# Tuning an antibody against a glutaredoxin domain

A lone tryptophan sat in a loop at the binding site of this target, a glutaredoxin domain-containing protein. The site also took in a helix with charged and hydrophobic side chains, and a loop carrying a methionine between glycines.

Target sequence: MKKVSIYSTPWCVYCKMAKKFFEANKINFEEHDVASDAKSRDEMIKKTGQMGVPVIDVGGKIVIGFDQLKLKELLGLK

Starting antibody Fv: VH: EVQLQQSGAELVRPGALVKLSCKASGFTFTSYFMHWVKQRPEQGLELIGWIYPKTGKTIYDPKFQDKASITADTSSNTAYLQLSSLTSEDTAVYYCARFDFGPLAYWGQGTTLTVSS VL: DIKMTQSPSSMSASLGESVTITCKASRDIFNNVSWYQQKPWKSPKTLIYYASNLADGVPSRFSGSGSGQDYSLTISSLESDDTATYYCLQLFSRYSTFGSGTKLELK

Predicted structure:
């Protein structure tokens, strides 16, 4: 089972859409709030160098933005 | 209260080097990204680059990679912008701004640099 | 890098009118855009973040919209205090890029 992490902020619409996508497909995920948590900010920058959210990590493979096709491929979804 | 206090105006000659400062207060300096922004007279805003003070990691817009050096001193909560080989093109107001993972939410008052022969 | 194409470069409008300023990103930035107001000799002030969220203390006559590559700032019921230059900024990629700015003057 691949570990899924999402780097997000509370007001990010695409982050909310990604979380709903995971829930609808019964994908467990860890949420990392970069607005409130300095460790989460550090992790996102180390992994990607990206300033903006969402950043999604599927078993070590990074998806920048809410790219549903890429996420379905990585997660083995139809 | 979050404050970014920038150093005073500079009048320098071409070819010189200058180091501008931005002292932070009211927040944990090492937890946020600090941006430097250039604004030439009658021109728009340009990103120079940013620093993450916790690690010292920097990123520069390619236009400034050979012009600017951004550093931070976590003991004094101060970010620095060093500009080298100054020309008239470097005459501008320079801002520091804190990135809040939404906007550049807090801005310094700006430092005017005049490069004049 | 991500280019932000802002238009118009300047405009004039009357008190009470509504205006819209646009920014087009060179790629999808997933609403990672913010809007700033700058008055002469002053630092920029945040108006909108994440495309449509109003910053604290900003009047509700300012609004942001858009998605994908196309974003806009709308100012309704223009007041004399709205005379300023407005900038969009993408905060998605490794380094930010600003739009070229829109100078708004009231008649």
């Amino acid at each position: 089972m691949k570990k899924v992490s999402i780097y997000s902020t509370p007001w990010c619409v695409y982050c909310k859409m990604a979380k709903k996508f995971f829930e609808a497909n019964k994908i467990n995920f860890e949420e990392h709030d970069v607005a409130s948590d300095a460790k989460s900010r550090d992790e996102m920058i180390k992994k990607t160098g990206q300033m903006g959210v969402p950043v999604i990590d599927v078993g070590g493979k990074i998806v920048i933005g809410f790219d549903q096709l890429k996420l379905k491929e990585l997660l083995g979804l139809k | 209260e979050v404050q970014l206090q920038q150093s005073g105006a500079e009048l320098v000659r071409p070819g010189a080097l200058v180091k501008l400062s931005c002292k932070a207060s009211g927040f944990t300096f090492t937890s946020y990204f600090m941006h430097w922004v250039k604004q030439r007279p009658e021109q728009g805003l340009e990103l120079i680059g940013w620093i993450y003070p916790k690690t010292g990691k920097t990123i520069y817009d390619p236009k400034f990679q050979d012009k600017a050096s951004i550093t931070a001193d976590t003991s004094s909560n101060t970010a620095y912008l060093q500009l080298s080989s100054l020309t008239s093109e470097d005459t501008a107001v320079y801002y520091c701004a804190r990135f809040d993972f939404g906007p550049l939410a807090y801005w310094g008052q700006g430092t005017t640099l005049t490069v004049s022969s | 890098d991500i280019k932000m194409t802002q238009s118009p470069s300047s405009m004039s409008a009357s008190l009470g009118e509504s205006v819209t300023i646009t920014c087009k990103a060179s790629r999808d930035i997933f609403n990672n855009v913010s809007w700033y107001q700058q008055k002469p000799w002053k630092s920029p002030k945040t108006l909108i973040y994440y495309a449509s969220n109003l910053a604290d203390g900003v009047p509700s006559r300012f609004s942001g919209s858009g998605s994908g590559q196309d974003y806009s700032l709308t100012i309704s019921s223009l007041e004399s205090d709205d005379t300023a230059t407005y900038y969009c900024l993408q905060l998605f990629s490794r380094y930010s890029t600003f739009g070229s700015g829109t100078k708004l003057e009231l008649k």

Every structure and outcome here came from computation, and none was measured in an experiment. Residues are numbered sequentially along each chain, and each step was made on, and compared with, the running best.

At the start, the heavy chain faced the target's helix at Arg41, Asp42 and Ile45, and also covered Met51. The light chain met the target's Trp11, Tyr14 and the loop backbone around Gly52.

## Step 1: heavy-chain p.Lys54His, light-chain p.Phe92Met

With these two mutations, the complex was predicted to be about as stable as before. Heavy-chain His54 lost the lysine's salt bridge to target Asp42. Light-chain Met92 kept a backbone hydrogen bond to target Gly52 but gave up contacts with Met51 and Ile64. Those interactions seemed dispensable here, and the starting design remained the running best.

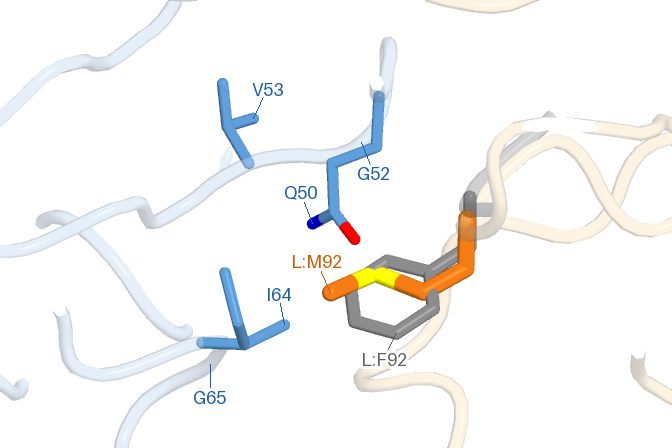
Light-chain p.Phe92Met near target Gly52 and Ile64, with the old side chain gray, the new one orange and target residues blue. These views use one predicted model apiece and draw its polar contacts as dashes; the text follows the consensus of the predictions, so the two can differ.

## Step 2: heavy-chain p.Trp50Phe and p.Tyr52Met, light-chain p.Arg94His

In this variant, modelled recognition was poorer than in the running best. Heavy-chain Phe50 still met target Met51, but heavy-chain Met52 lay against Ile45 instead of Asp42, and the salt bridge to Asp42 disappeared. Light-chain His94 hydrogen-bonded to the target backbone at Gly49 instead of Thr48. No single mutation could be blamed.

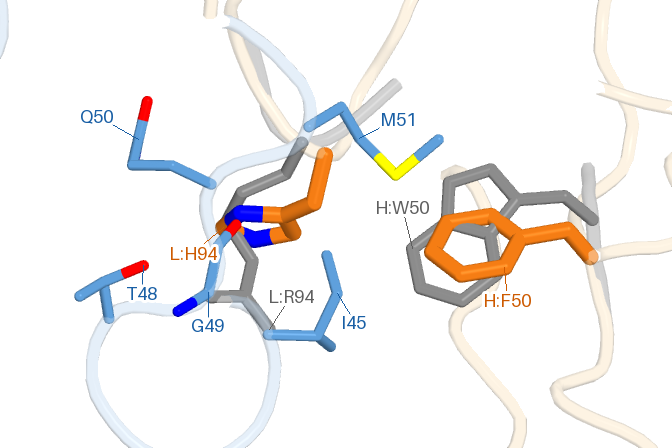
Light-chain p.Arg94His and heavy-chain p.Trp50Phe near target Thr48, Gly49 and Met51.

## Step 3: heavy-chain p.Ser31Thr and p.Tyr52Trp

The predicted call for this pair was little effect on binding. Heavy-chain Thr31 added contact with target Ala38, and heavy-chain Trp52 donated a hydrogen bond to Asp42. Meanwhile heavy-chain Phe101 left target Met44, perhaps offsetting those gains. Neither mutation was kept.

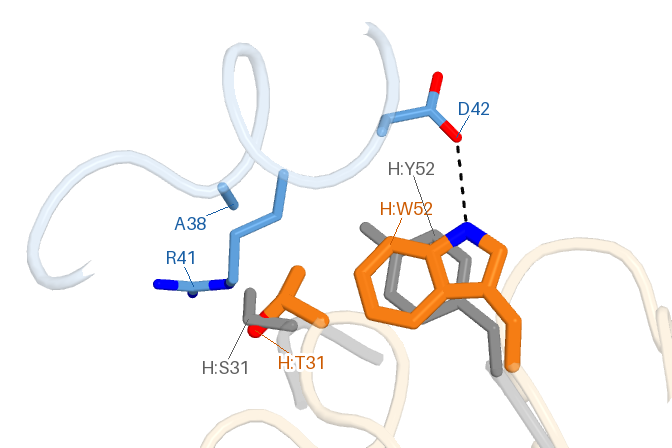
Heavy-chain p.Tyr52Trp and p.Ser31Thr beside target Ala38, Arg41 and Asp42.

## Step 4: light-chain p.Phe30Tyr and p.Tyr49Phe

These mutations helped predicted binding, and both entered the running best. One added a hydroxyl and the other removed one, yet the rings kept their partners: target Tyr14, Gly65 and Phe66 for light-chain Tyr30 in CDR-L1, and target Trp11 for light-chain Phe49 in the framework. Heavy-chain Lys54 gained packing against target Asp42, but the contacts did not clearly explain the improvement.

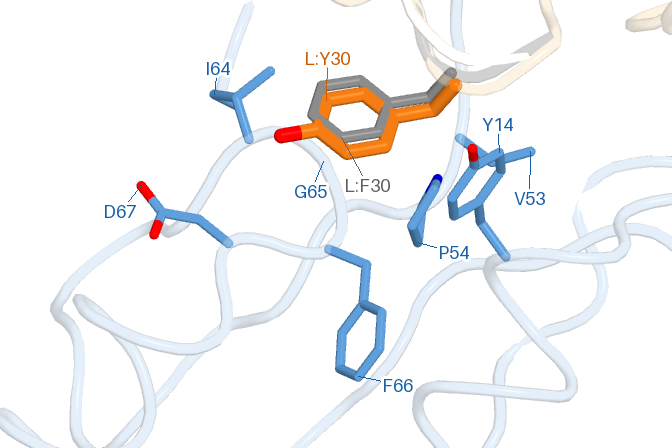
Light-chain p.Phe30Tyr among target Tyr14, Gly65 and Phe66.

## Step 5: heavy-chain p.Phe99Asp, light-chain p.Phe92Leu

Weaker binding was computed for this pair. Heavy-chain Phe99 had rested against target Met51, which the aspartate only grazed. Light-chain Leu92 stayed against target Gly52 but lost Ile64 and the backbone hydrogen bonds to Gln50 and Gly52. Either a charge beside a hydrophobic methionine or a looser hold on the loop could have been responsible.

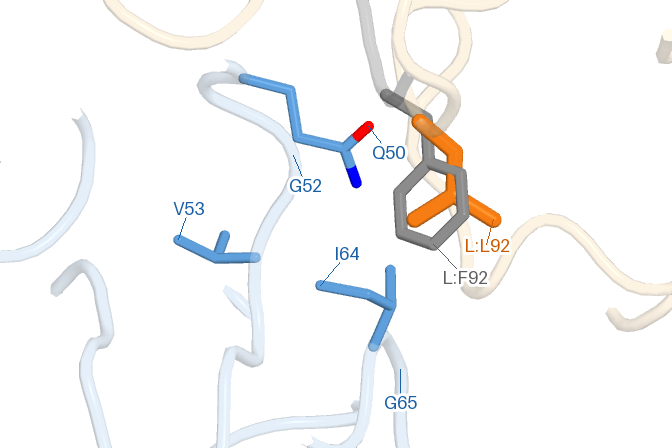
Light-chain p.Phe92Leu near target Gln50, Gly52 and Ile64.

## Step 6: heavy-chain p.Asp100Asn

With p.Asp100Asn, the complex was expected to be about as stable as before. Neither side chain at this CDR-H3 position engaged the target consistently, suggesting that the charge mattered little. Heavy-chain Tyr52 picked up target Ile45, but the running best stood.

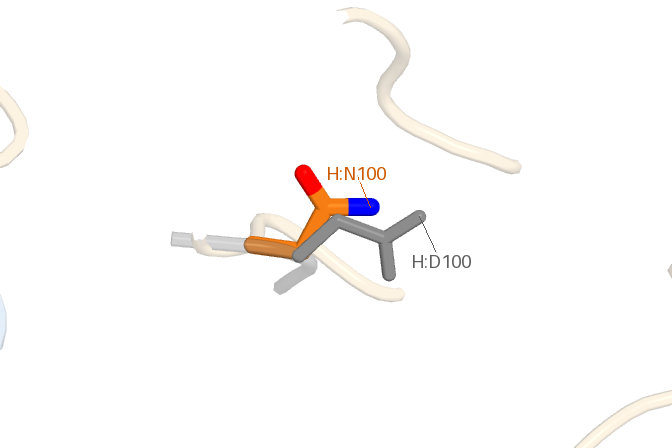
Heavy-chain p.Asp100Asn, with no target residue near enough to draw.

## Step 7: light-chain p.Phe49Ala

In the p.Phe49Ala variant, predicted recognition was poorer. The phenyl ring had lain against target Trp11, whereas alanine's methyl group made no lasting contact. New packing between light-chain Arg94 and target Gly49 did not compensate. Because this mutation came alone, it suggested that covering the tryptophan mattered, even from a framework position.

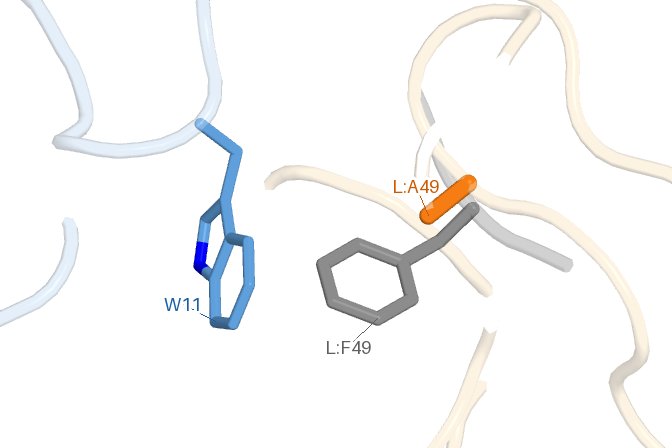
Light-chain p.Phe49Ala beside target Trp11.

## Step 8: light-chain p.Phe49Asn and p.Ser93Pro

The prediction for these mutations was reduced binding. Polar light-chain Asn49 scarcely reached target Trp11, and light-chain Pro93, like the serine, only skimmed the target. Some contacts appeared elsewhere, but light-chain Leu91 and Phe92 lost backbone hydrogen bonds to target Gly52 and Gln50, respectively. The missing ring probably contributed, and proline may also have distorted CDR-L3.

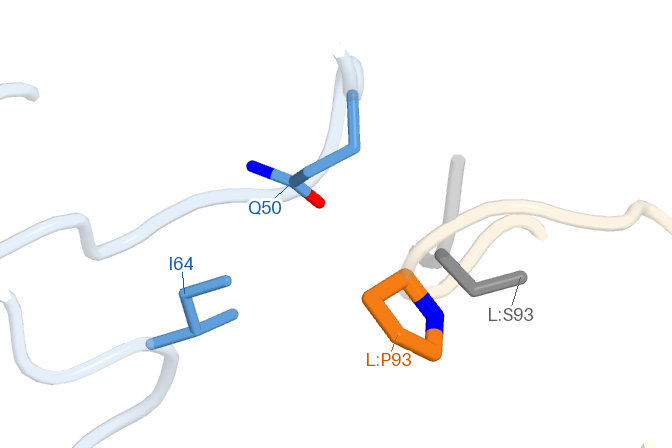
Light-chain p.Ser93Pro near target Gln50 and Ile64.

## Step 9: light-chain p.Asn31Met, p.Phe49Leu and p.Leu91Tyr

This trio hurt modelled binding severely. Locally, little seemed amiss: light-chain Met31 added target Val13, Leu49 still touched Trp11, and Tyr91 kept the backbone bond to Gly52. Their neighbours suffered, however, as light-chain Tyr50 lost target Thr9 and Val53 while gaining Cys12, and light-chain Phe92 lost its backbone bond to Gly52. The bulkier residue at light-chain 91 may have displaced them, though it was never tested alone.

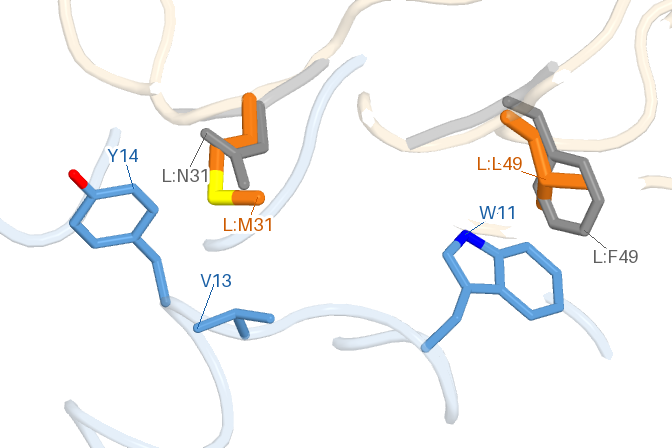
Light-chain p.Asn31Met and p.Phe49Leu with target Trp11, Val13 and Tyr14.

## Step 10: heavy-chain p.Lys54Ser

Tighter binding was computed for p.Lys54Ser, which joined the running best. In CDR-H2, a hydrogen bond replaced the salt bridge to target Asp42, and heavy-chain Tyr52 gained contact with target Ile45. Immobilizing and desolvating a long lysine can cost as much as its salt bridge returns. That reading also fitted step 1, where the bridge vanished without evident harm.

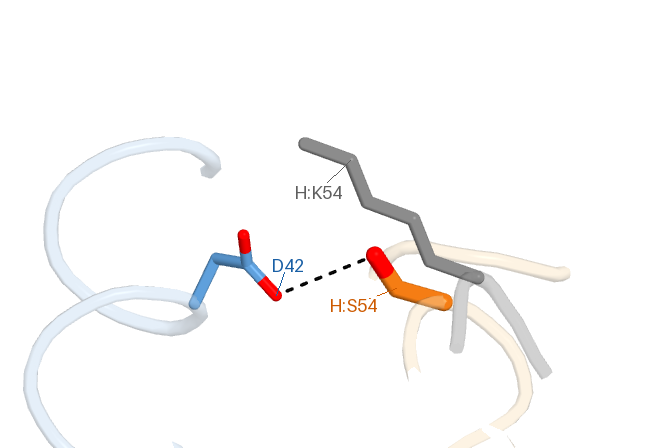
Heavy-chain p.Lys54Ser beside target Asp42.

## Step 11: heavy-chain p.Ser31Tyr and p.Asp100Asn

Once the binder acquired this pair, the predicted complex was less stable. Heavy-chain Tyr31 kept the backbone bond to target Arg41 and added Ala38, while heavy-chain Asn100 stayed disengaged. Across the interface, light-chain Asn53 lost target Trp11. Since p.Asp100Asn had been neutral earlier, the bulky tyrosine was the likelier cause.

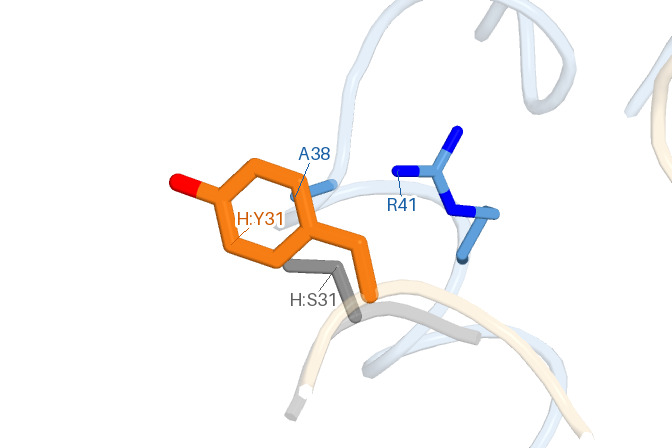
Heavy-chain p.Ser31Tyr near target Ala38 and Arg41.

## Step 12: heavy-chain p.Ser31Tyr and p.Phe99Asp, light-chain p.Phe92Leu

In this variant, computed recognition was far poorer. Heavy-chain Tyr31 made new hydrogen bonds to the target backbone at Ala35 and Ser36. Heavy-chain Asp99 brushed target Met51, which the phenylalanine had by then left, and light-chain Leu92 lost the bond to target Gly52. In CDR-H3, Phe101 lost target Val34 and Met44, and Pro103 lost target Trp11. Extra hydrogen bonds apparently could not repay the lost hydrophobic packing.

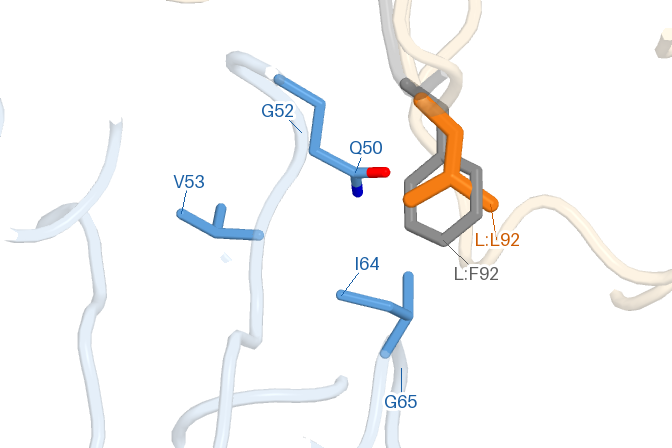
Light-chain p.Phe92Leu with target Gln50, Gly52, Ile64 and Gly65.

## Step 13: heavy-chain p.Phe33Leu and p.Ala105Pro, light-chain p.Tyr50Ser

The predicted call was enhanced binding, and all three mutations were carried forward. Heavy-chain Leu33 preserved contact with target Ile45 and Met51, so an aliphatic side chain seemed sufficient for that hydrophobic patch. Heavy-chain Pro105, like the alanine, stayed off the target. Light-chain Ser50 gave up target Val53 and most contact with Trp11. These contacts did not explain the gain, although a stiffer CDR-H3 or relieved crowding might have.

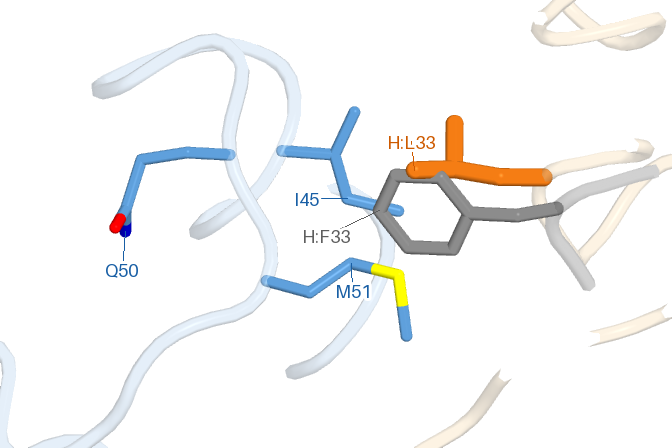
Heavy-chain p.Phe33Leu near target Ile45, Gln50 and Met51.

## Step 14: heavy-chain p.Pro103Phe

The p.Pro103Phe mutation hurt predicted binding. Proline had sat against target Trp11, but the larger phenylalanine found no stable partner. Heavy-chain Phe101 also lost target Ala35, and light-chain Gly68 lost its hydrogen bond to target Tyr14, despite CDR-L3 gaining contacts at Met51 and Gly52. Proline probably supplied both loop shape and a compact surface for the tryptophan.

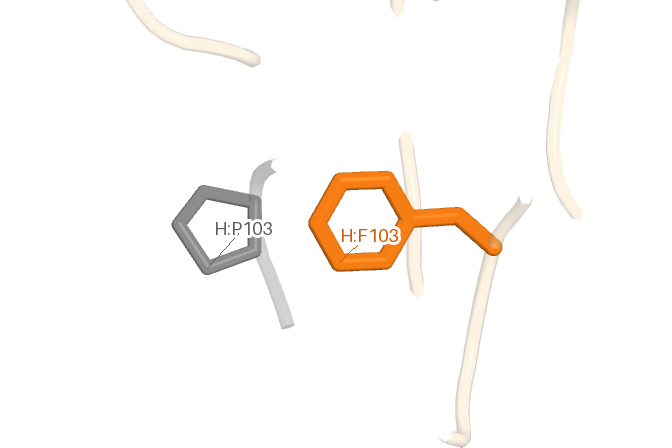
Heavy-chain p.Pro103Phe, with the old binder laid onto the new pose and no target residue near enough to draw.

## Step 15: heavy-chain p.Thr55Asn and p.Asp100Tyr

Essentially unaltered binding was computed for this pair, and neither was kept. Heavy-chain Asn55, like the threonine, hardly reached target Lys46. Heavy-chain Tyr100 hydrogen-bonded to the backbone of target Val34 and met Ala35, Arg41 and Met51, while heavy-chain Phe101 lost Ala35. The tyrosine may partly have taken over its neighbour's surface.

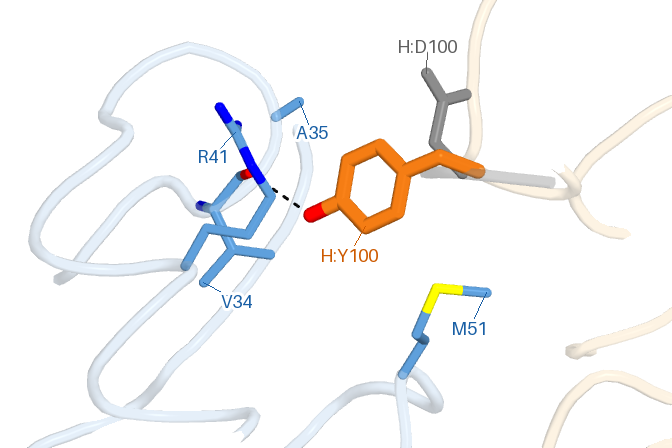
Heavy-chain p.Asp100Tyr among target Val34, Ala35, Arg41 and Met51.

## The resulting design

The overall best came from step 13 and was predicted to bind far better than the start, with a confidently modelled interface. It carried heavy-chain p.Phe33Leu, p.Lys54Ser and p.Ala105Pro, and light-chain p.Phe30Tyr, p.Tyr49Phe and p.Tyr50Ser.

Final sequences: VH: EVQLQQSGAELVRPGALVKLSCKASGFTFTSYLMHWVKQRPEQGLELIGWIYPSTGKTIYDPKFQDKASITADTSSNTAYLQLSSLTSEDTAVYYCARFDFGPLPYWGQGTTLTVSS VL: DIKMTQSPSSMSASLGESVTITCKASRDIYNNVSWYQQKPWKSPKTLIFSASNLADGVPSRFSGSGSGQDYSLTISSLESDDTATYYCLQLFSRYSTFGSGTKLELK

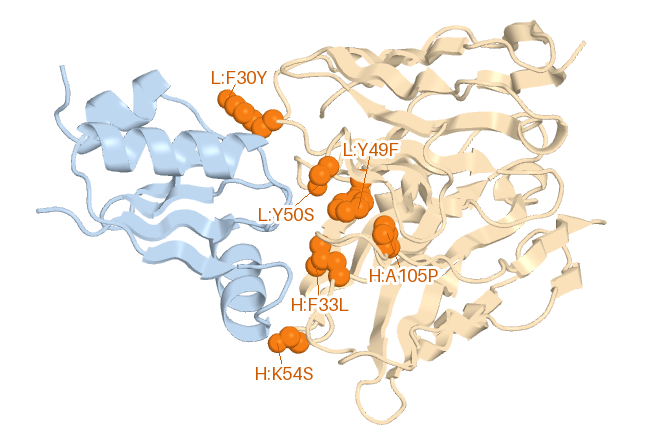
The whole final complex, with the target pale blue, the binder pale orange and side chains that differ from the start as orange spheres.

## What this target wants

Around target Trp11, the predictions favored an aromatic ring at light-chain 49 and proline at heavy-chain 103, each supported by a single mutation. Along the target's helix, they favored serine over lysine at heavy-chain 54, alongside hydrophobic heavy-chain Leu33 and aromatic Tyr52 and Phe101, although the last was never varied. In the best model, light-chain Tyr30 covered target Tyr14, light-chain Phe92 met Ile64, and light-chain Asn32 and Leu91 hydrogen-bonded to the target backbone at Val53 and Gly52.

The predictions disfavored removing the ring at light-chain 49, placing phenylalanine at heavy-chain 103 and, probably, placing tyrosine at heavy-chain 31. Heavy-chain Asp99 with light-chain Leu92 also fared poorly, though their effects were never separated. Above all, they gave no reward for new contacts that came at the expense of the packing around target Trp11 or heavy-chain Phe101.